# Tuning a nanobody against a DUF503 protein

The target was a DUF503 domain-containing protein from Candidatus Glassbacteria, possibly just one domain of it. The binding site lay along a β-strand, with parts of neighbouring strands, a loop and a helix alongside.

Target sequence: MVIGVCTFDLYLAGIHSLKAKRGVLKRLKARIISKFNVSVAEVGAQDSWQRSRLAVAVVSNEQRFANQVLSKVSELVVSNGEVALIDQEMTFF

Starting nanobody: QVQLQESGGGLVQPGGSLRLSCAASGTISNIYNMGWYRQAPGKERELVASIDSAGKTYYAESVEGRFTISRDNVKNTLYLQMNSLKPEDTAMYYCRDFNTGSWGQGTQVTVSS

This is the structural model for those sequences.
Amino acid sequence: MVIGVCTFDLYLAGIHSLKAKRGVLKRLKARIISKFNVSVAEVGAQDSWQRSRLAVAVVSNEQRFANQVLSKVSELVVSNGEVALIDQEMTFF
Amino acid sequence: QVQLQESGGGLVQPGGSLRLSCAASGTISNIYNMGWYRQAPGKERELVASIDSAGKTYYAESVEGRFTISRDNVKNTLYLQMNSLKPEDTAMYYCRDFNTGSWGQGTQVTVSS
Repeated sequence: MVIGVCTFDLYLAGIHSLKAKRGVLKRLKARIISKFNVSVAEVGAQDSWQRSRLAVAVVSNEQRFANQVLSKVSELVVSNGEVALIDQEMTFF
Repeated sequence: QVQLQESGGGLVQPGGSLRLSCAASGTISNIYNMGWYRQAPGKERELVASIDSAGKTYYAESVEGRFTISRDNVKNTLYLQMNSLKPEDTAMYYCRDFNTGSWGQGTQVTVSS
């Protein structure tokens, strides 16, 4: 059994309220969950308008498959015009 | 796998400029999510600037307006143009590929009068 986790550090340029930030993140999380069999949560920067840290986790029998899923999630995150990916870190257990 | 090689550091006077380069070896067709970090003696490594594969950038507040990150996908090279350098910019500068988590060896930047 392998658990893959990727943390995404995000910058939300042009966001000026926590309400607007929550809307962007709600839509992004919904898209991730709709396309992938993963768990998603905001794990940092909850009080910032322009920063967020999302964690995405996947369970698999194979690290290669978990890596592929998380890499596709990263591509989906980058494709979102309302966020900039400023760092990520992928870990396997 | 990605291998990263930084260059362009050196000794410069306050107010001067340097351009750092980071040559990346590997598949150029992959999405590049990359950035520059720095570490001053006795301090934690800190993010300076990043650029994602869609070209969206981020700058630390301490360098905003003075530093510019850019990428040449043909040469597979990441750049950091550093203008109006200050003594507090003195640090070892590292290139990082977010996709693999790889770090370069670093290049020293020293700003002193």

Residues are numbered sequentially along each chain, without an antibody numbering scheme. Every structure and every effect on binding here was computed, not measured.

In the starting model, the binder's CDR2 and CDR3 met the target around V83 to Q88. From the framework, binder Y37 hydrogen-bonded to target D87, and binder L47 rested against target I86. This design was the initial running best.

## 1. N33V + A54V + K56M + F98Y

Binder N33 (CDR1) grazed target S74, V78 and L85, while A54 (CDR2) grazed V78. Binder K56 (CDR2) hydrogen-bonded to the backbone of target V78 and V83 and lay against V83 and A84. Binder F98 (CDR3) covered target I86, D87 and Q88, with a backbone hydrogen bond to Q88.

This variant was predicted to bind far less tightly than the running best and was dropped. It had no reliable pose, and the loss could not be assigned to any one mutation.

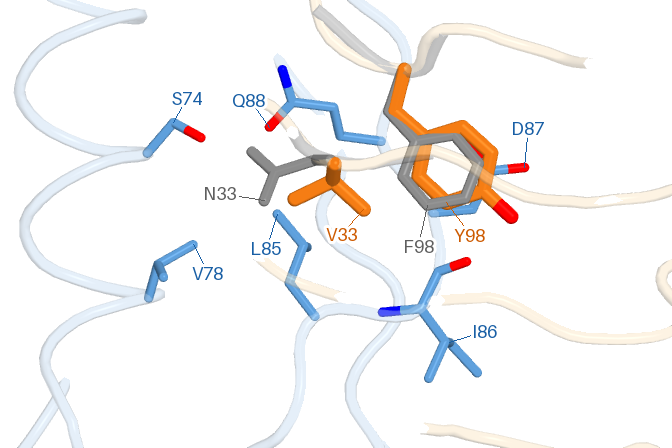
F98Y and N33V overlaid on the earlier pose near target V78 and L85 to Q88, with old side chains gray, new ones orange and target residues blue. In every panel, a dashed line is a polar contact in that particular model; the text counts only contacts that most of the models share.

## 2. F98L

Leucine replaced the binder ring that lay across target I86, D87 and Q88.

Predicted affinity fell sharply, and the starting design stayed. The complex could not be modelled with confidence. Leucine is still hydrophobic but offers less surface, which this version of the binder may have been unable to spare.

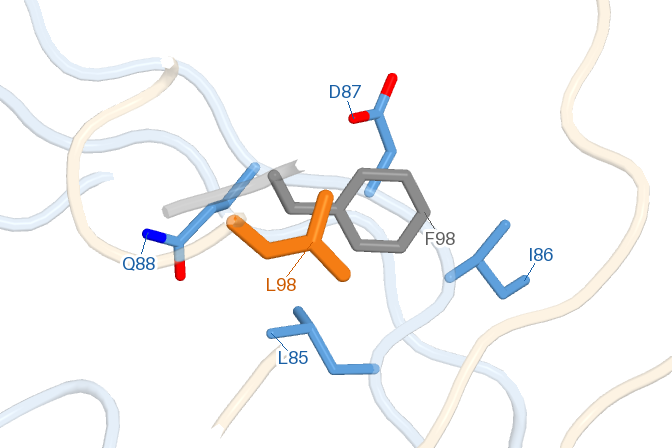
F98L beside target L85, I86, D87 and Q88.

## 3. K56L

Binder K56 rested on target V83 and A84 and hydrogen-bonded to the backbone of V78 and V83.

The binder with K56L was predicted to underperform the running best by a wide margin, with no dependable pose. Lysine pairs a long, greasy stem with an amine that can donate hydrogen bonds to backbone carbonyls. Leucine has neither the reach nor the amine, a likely reason for the loss.

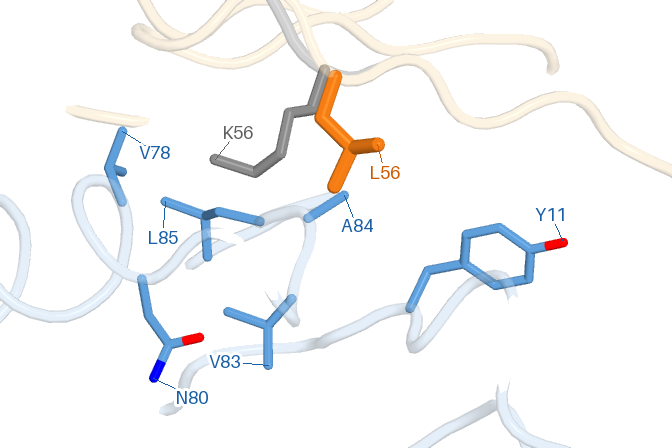
K56L overlaid on the earlier pose near target V78, N80, V83 and A84.

## 4. N33I

The binder's N33 made only glancing contact with target S74, V78 and L85.

According to the prediction, N33I made the binder much worse at holding the target, and no convincing pose emerged. A hydrophobic residue near valine and leucine sounds reasonable, and the light original contacts did not explain the drop. Perhaps the β-branched side chain disturbed CDR1.

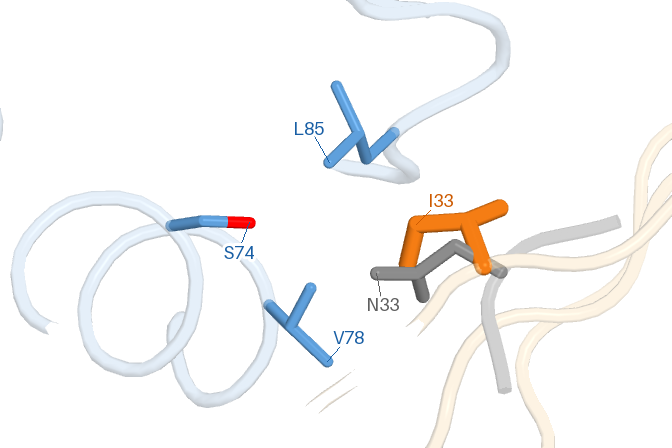
N33I beside target S74, V78 and L85.

## 5. I31R + N33V + S50W + R96N

Binder I31 (CDR1) had no stable contact, and N33 sat at the fringe. Binder S50 (CDR2) nestled against target I86 and hydrogen-bonded to its backbone. Binder R96 (CDR3) formed a salt bridge with target D87 and a hydrogen bond to the Q88 backbone.

Modelled binding was far weaker than for the running best, and the pose was uncertain. Tryptophan may have crowded I86, and asparagine cannot form a salt bridge, but this variant did not separate those effects.

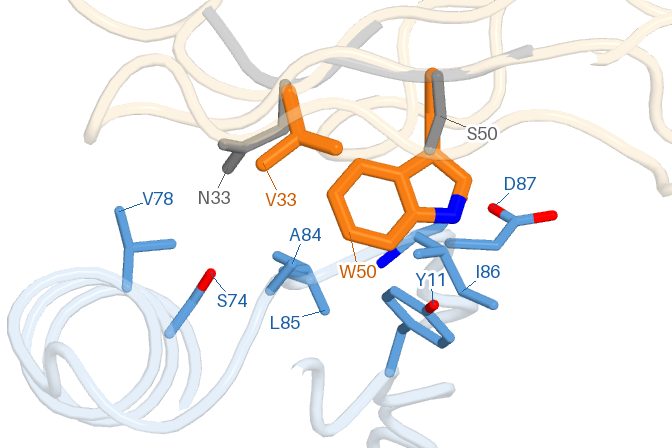
S50W and N33V overlaid on the earlier pose near target V78, L85 and I86.

## 6. T57I

The binder's T57, in CDR2, only brushed target Y11.

Predicted affinity increased, and T57I became the running best. The isoleucine made no lasting target contact itself. Elsewhere, binder K56 gained a hydrogen bond to the target's N80 backbone, and binder R96 gained a salt bridge with target E89. The benefit was probably indirect, perhaps because isoleucine steadied the stretch carrying K56 and Y58.

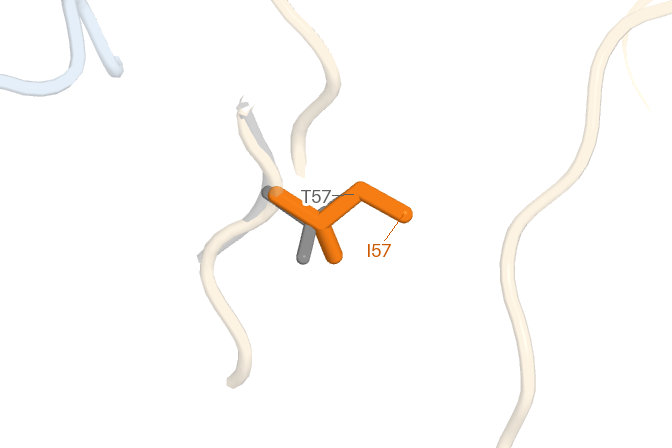
T57I on the binder, with no target residue close enough to draw.

## 7. N33S + K56W + F98Q + N99L

On the T57I background, binder K56 bonded to the backbone of target V78, N80 and V83, and binder F98 spanned target L85 to Q88. Binder N33 remained peripheral, and N99 (CDR3) skimmed target Q88.

This binder was expected to fall far short of the running best and could not be placed reliably. Losing the lysine amine fitted the K56L result, although the other mutations may also have contributed.

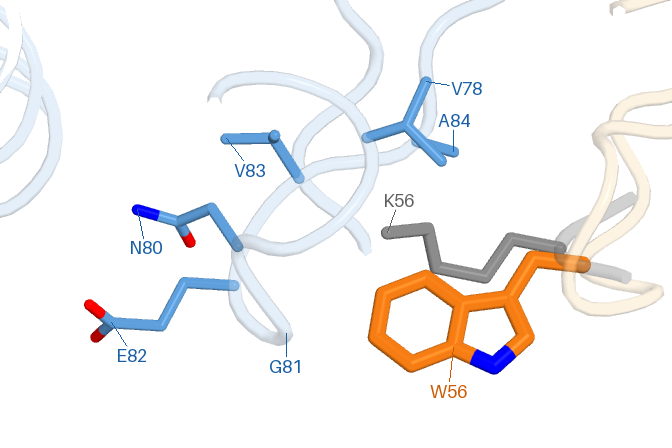
K56W overlaid on the earlier pose near target V78, N80, V83 and A84.

## 8. F98L

This mutation came up again, now with I57 in place. The binder's phenylalanine lay along target L85 to Q88, backbone-bonded to Q88.

The prediction again made the binder much worse at holding the target, with no trustworthy pose. T57I was apparently not enough to offset the smaller side chain.

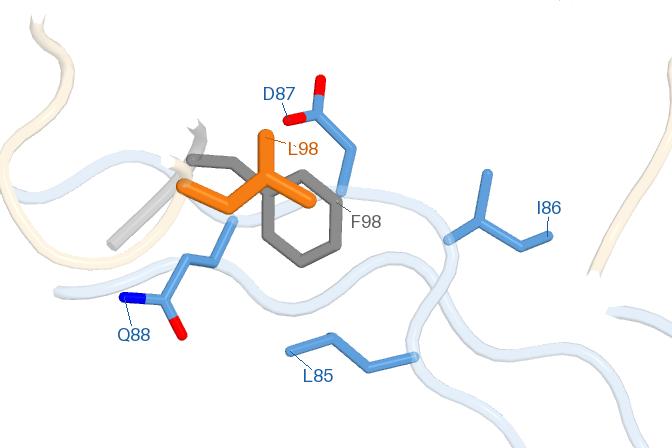
F98L beside target L85, I86, D87 and Q88.

## 9. S53A

Binder S53, in CDR2, made slight contact with target V78.

The S53A variant was predicted to bind far less tightly than the running best, and its pose was unresolved. Only a hydroxyl had been removed, and the contacts did not explain so large an effect.

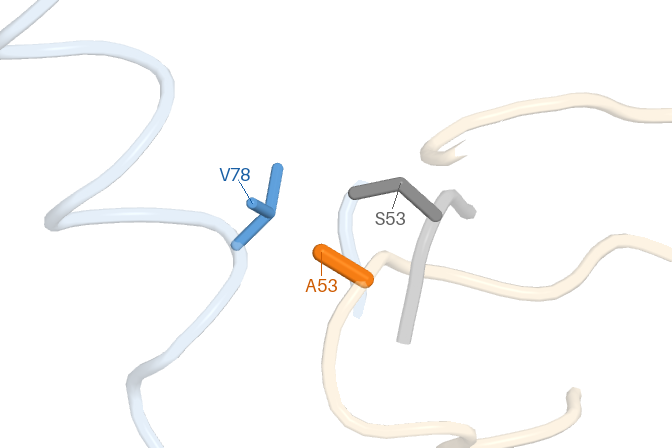
S53A beside target V78.

## 10. S50I + D52K + F98N + N99K

Binder S50 and D52 (CDR2) lay against target I86 and L85, respectively, each hydrogen-bonding to its partner's backbone. Binder F98 covered target L85 to Q88, and N99 grazed Q88.

Computed affinity dropped steeply, leaving no credible pose. Among other things, D52K swapped a short hydrogen-bond acceptor for a long, positive donor. That plausibly suited the strand poorly, but it was not tested alone.

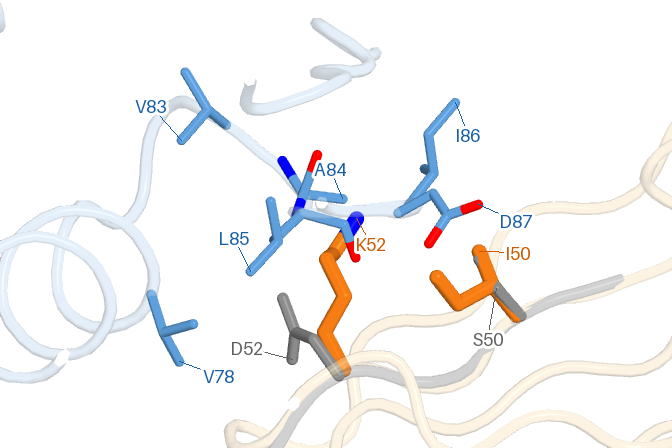
D52K and S50I overlaid on the earlier pose near target A84, L85 and I86.

## 11. S50I

Here the only change was to the binder serine that touched target I86 and bonded to its backbone.

The binder with S50I was predicted to trail the running best badly and had no settled pose. Isoleucine removes the hydroxyl and adds branched bulk. So close to the target's strand, lack of room seemed a likely problem.

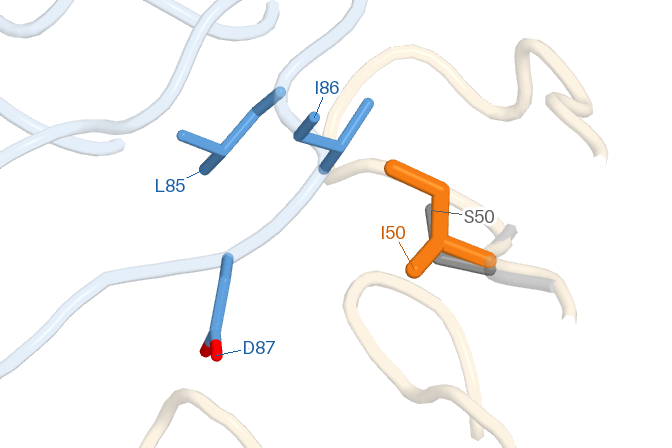
S50I overlaid on the earlier pose near target L85, I86 and D87.

## 12. R96Y

Binder R96 leaned on target D87, formed salt bridges with D87 and E89, and hydrogen-bonded to the Q88 backbone.

In the prediction, R96Y greatly weakened the hold on the target, and no reliable complex formed. Tyrosine can hydrogen-bond but carries no positive charge, so it was probably a poor partner for this acidic patch.

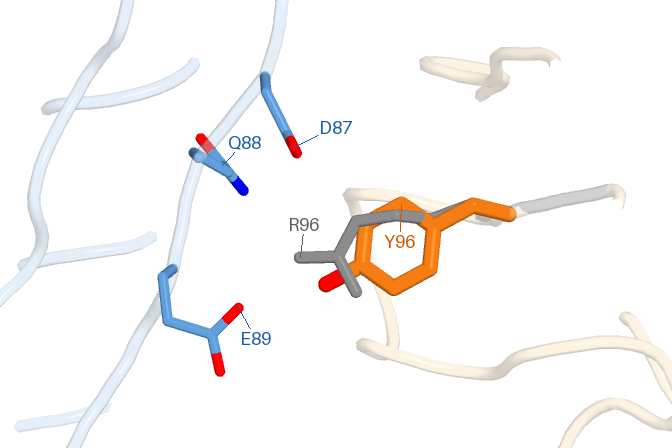
R96Y overlaid on the earlier pose near target D87, Q88 and E89.

## 13. N30R + S53A + F98L + N99D

Binder N30 (CDR1) had no consistent target contact. Binder S53 and N99 brushed target V78 and Q88, respectively, and F98 lay along L85 to Q88.

This variant was predicted to bind much less tightly, so the T57I design remained the running best. It did yield a pose. Binder R30 stayed clear of the target, A53 still brushed V78, and D99 hydrogen-bonded to Q88. Binder L98 kept the backbone bond to Q88 but packed only against D87.

Meanwhile, binder D52 lost its packing on target L85, and R96 lost its packing on D87 and its bond to the Q88 backbone. The new hydrogen bond apparently could not make up for a looser fit along the strand.

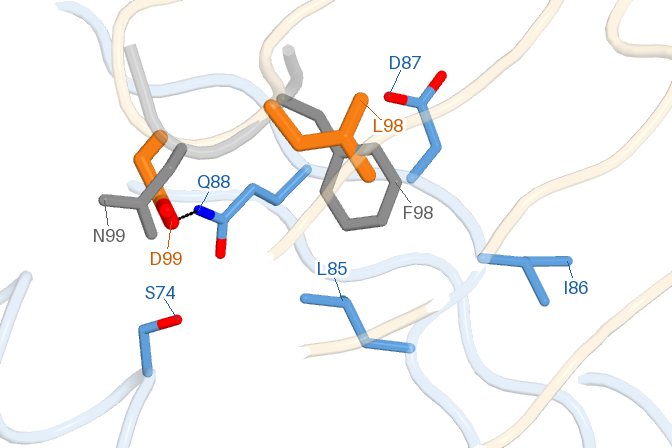
F98L and N99D beside target L85, I86, D87 and Q88.

## 14. N33F + S50D + S53T + N99G

Binder S50 touched target I86 and bonded to its backbone. Binder N33, S53 and N99 made light contacts, near target L85, V78 and Q88 respectively.

Predicted affinity decreased greatly, and the binder found no clear placement. Aspartate beside the hydrophobic I86 may have been costly, as may a large ring at position 33, but neither was isolated.

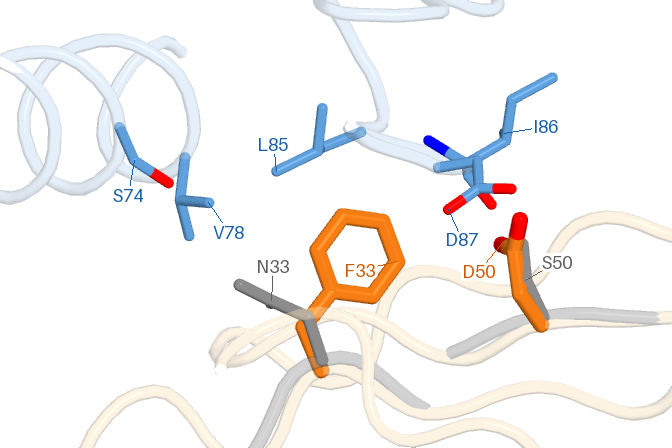
N33F and S50D overlaid on the earlier pose near target V78, L85 and I86.

## 15. Y32K + S53A + F98L + G101Q

Binder Y32 (CDR1) and G101 (CDR3) had no regular contact with the target. Binder S53 grazed target V78, and F98 covered L85 to Q88.

This binder was predicted to outbind the running best and replaced it, carrying all these mutations forward with T57I. Binder Q101 now lay against target E89 and M90 and hydrogen-bonded to the M90 backbone. Binder K32 made no steady contact, A53 still grazed V78, and L98 touched D87 while keeping the backbone bond to Q88. Elsewhere, binder N33 settled against target L85, S50 lost its hydrogen bond to I86, and R96 lost its packing on D87.

S53A and F98L had each been predicted to hurt alone, so context mattered. Glutamine, long and able to hydrogen-bond, may have compensated by extending the interface along the strand. Its effect could not be separated from that of Y32K or the combination as a whole.

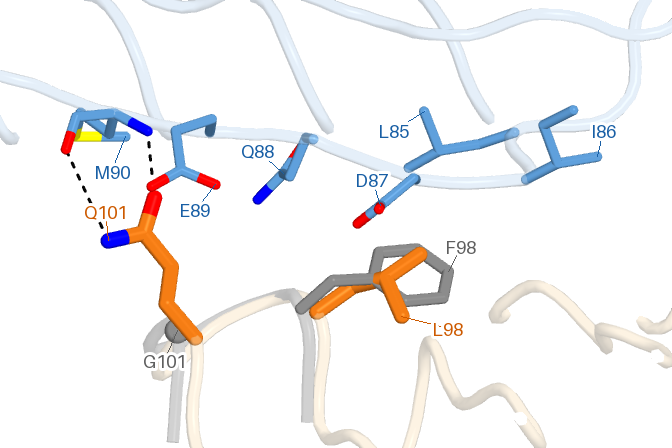
F98L and G101Q beside target D87, Q88, E89 and M90.

## 16. N33E + S50F + D52V + A54F

In the new running best, binder N33 rested on target L85 and S50 on I86. Binder D52 touched target V78 and L85 and bonded to the L85 backbone, while A54 skimmed V78.

According to the prediction, this set made the binder far worse at holding the target, with no dependable pose. Valine cannot make aspartate's side-chain hydrogen bond, and the phenylalanines may have overfilled the space, though no single cause could be identified.

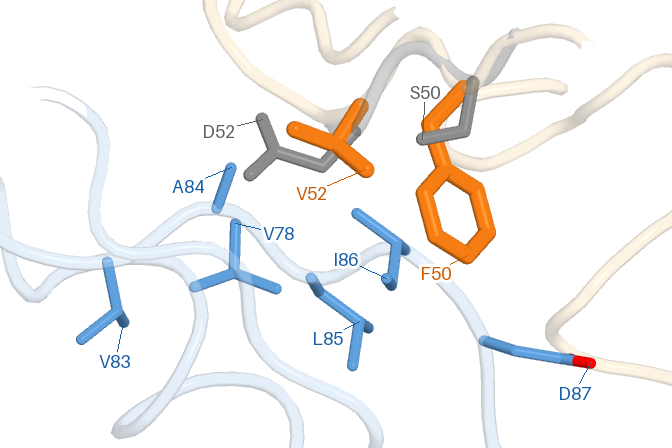
D52V and S50F overlaid on the earlier pose near target V78, L85 and I86.

## 17. S29A + I31L + A53S + L98F

Binder S29 and I31, in CDR1, had no persistent target contacts. Binder A53 brushed target V78, and L98 touched D87 and bonded to the Q88 backbone. A53S and L98F restored the starting residues.

This variant was predicted to bind far less tightly than the running best, lacked a reliable pose and was dropped. The contacts offered no explanation. The original residues may no longer have suited their surroundings, or the CDR1 mutations may have reshaped that loop.

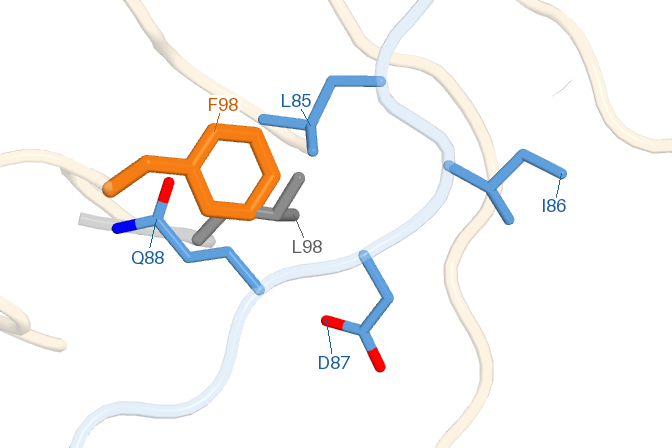
L98F beside target L85, I86, D87 and Q88.

## What this target wants

The best design overall was variant 15, carrying Y32K + S53A + T57I + F98L + G101Q. It was predicted to bind far better than the start, although its modelled interface was only moderately confident.

Final sequence: QVQLQESGGGLVQPGGSLRLSCAASGTISNIKNMGWYRQAPGKERELVASIDAAGKIYYAESVEGRFTISRDNVKNTLYLQMNSLKPEDTAMYYCRDLNTQSWGQGTQVTVSS

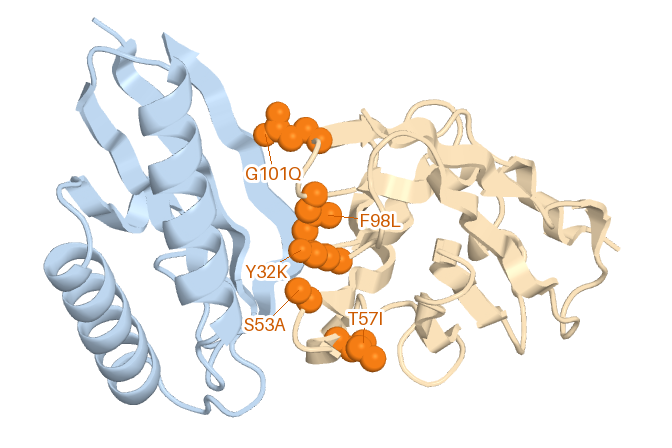
The whole final complex, with the target pale blue, the binder pale orange and side chains that differ from the start as orange spheres.

The predictions favored a binder that followed the target from V83 to M90, hydrogen-bonding to its backbone along the way. The clearest preferences were for binder K56, whose amine reached the backbone of target V78 and V83, and binder R96, whose positive charge met target D87 and E89.

Around the target's hydrophobic V78, L85 and I86, the predictions favored keeping the binder's compact, polar N33, S50 and D52, though D52 was only changed in combinations. Binder Y37, L47 and Y58 were never varied, with Y58 lying against target Y11 and I86 and hydrogen-bonding to R51.

Binder position 98 supplied hydrophobic packing and a backbone bond to target Q88, with the choice of phenylalanine or leucine depending on context. Isoleucine was favored at 57 despite making no steady contact. Glutamine at 101 reached target M90, but was favored only as part of a set.

The predictions argued against bulk at binder position 50, hydrophobic replacements at 33, and losing the positive side chains at 56 or 96. They also warned against treating light contacts as free to change, since even N33I or S53A alone brought a large predicted loss.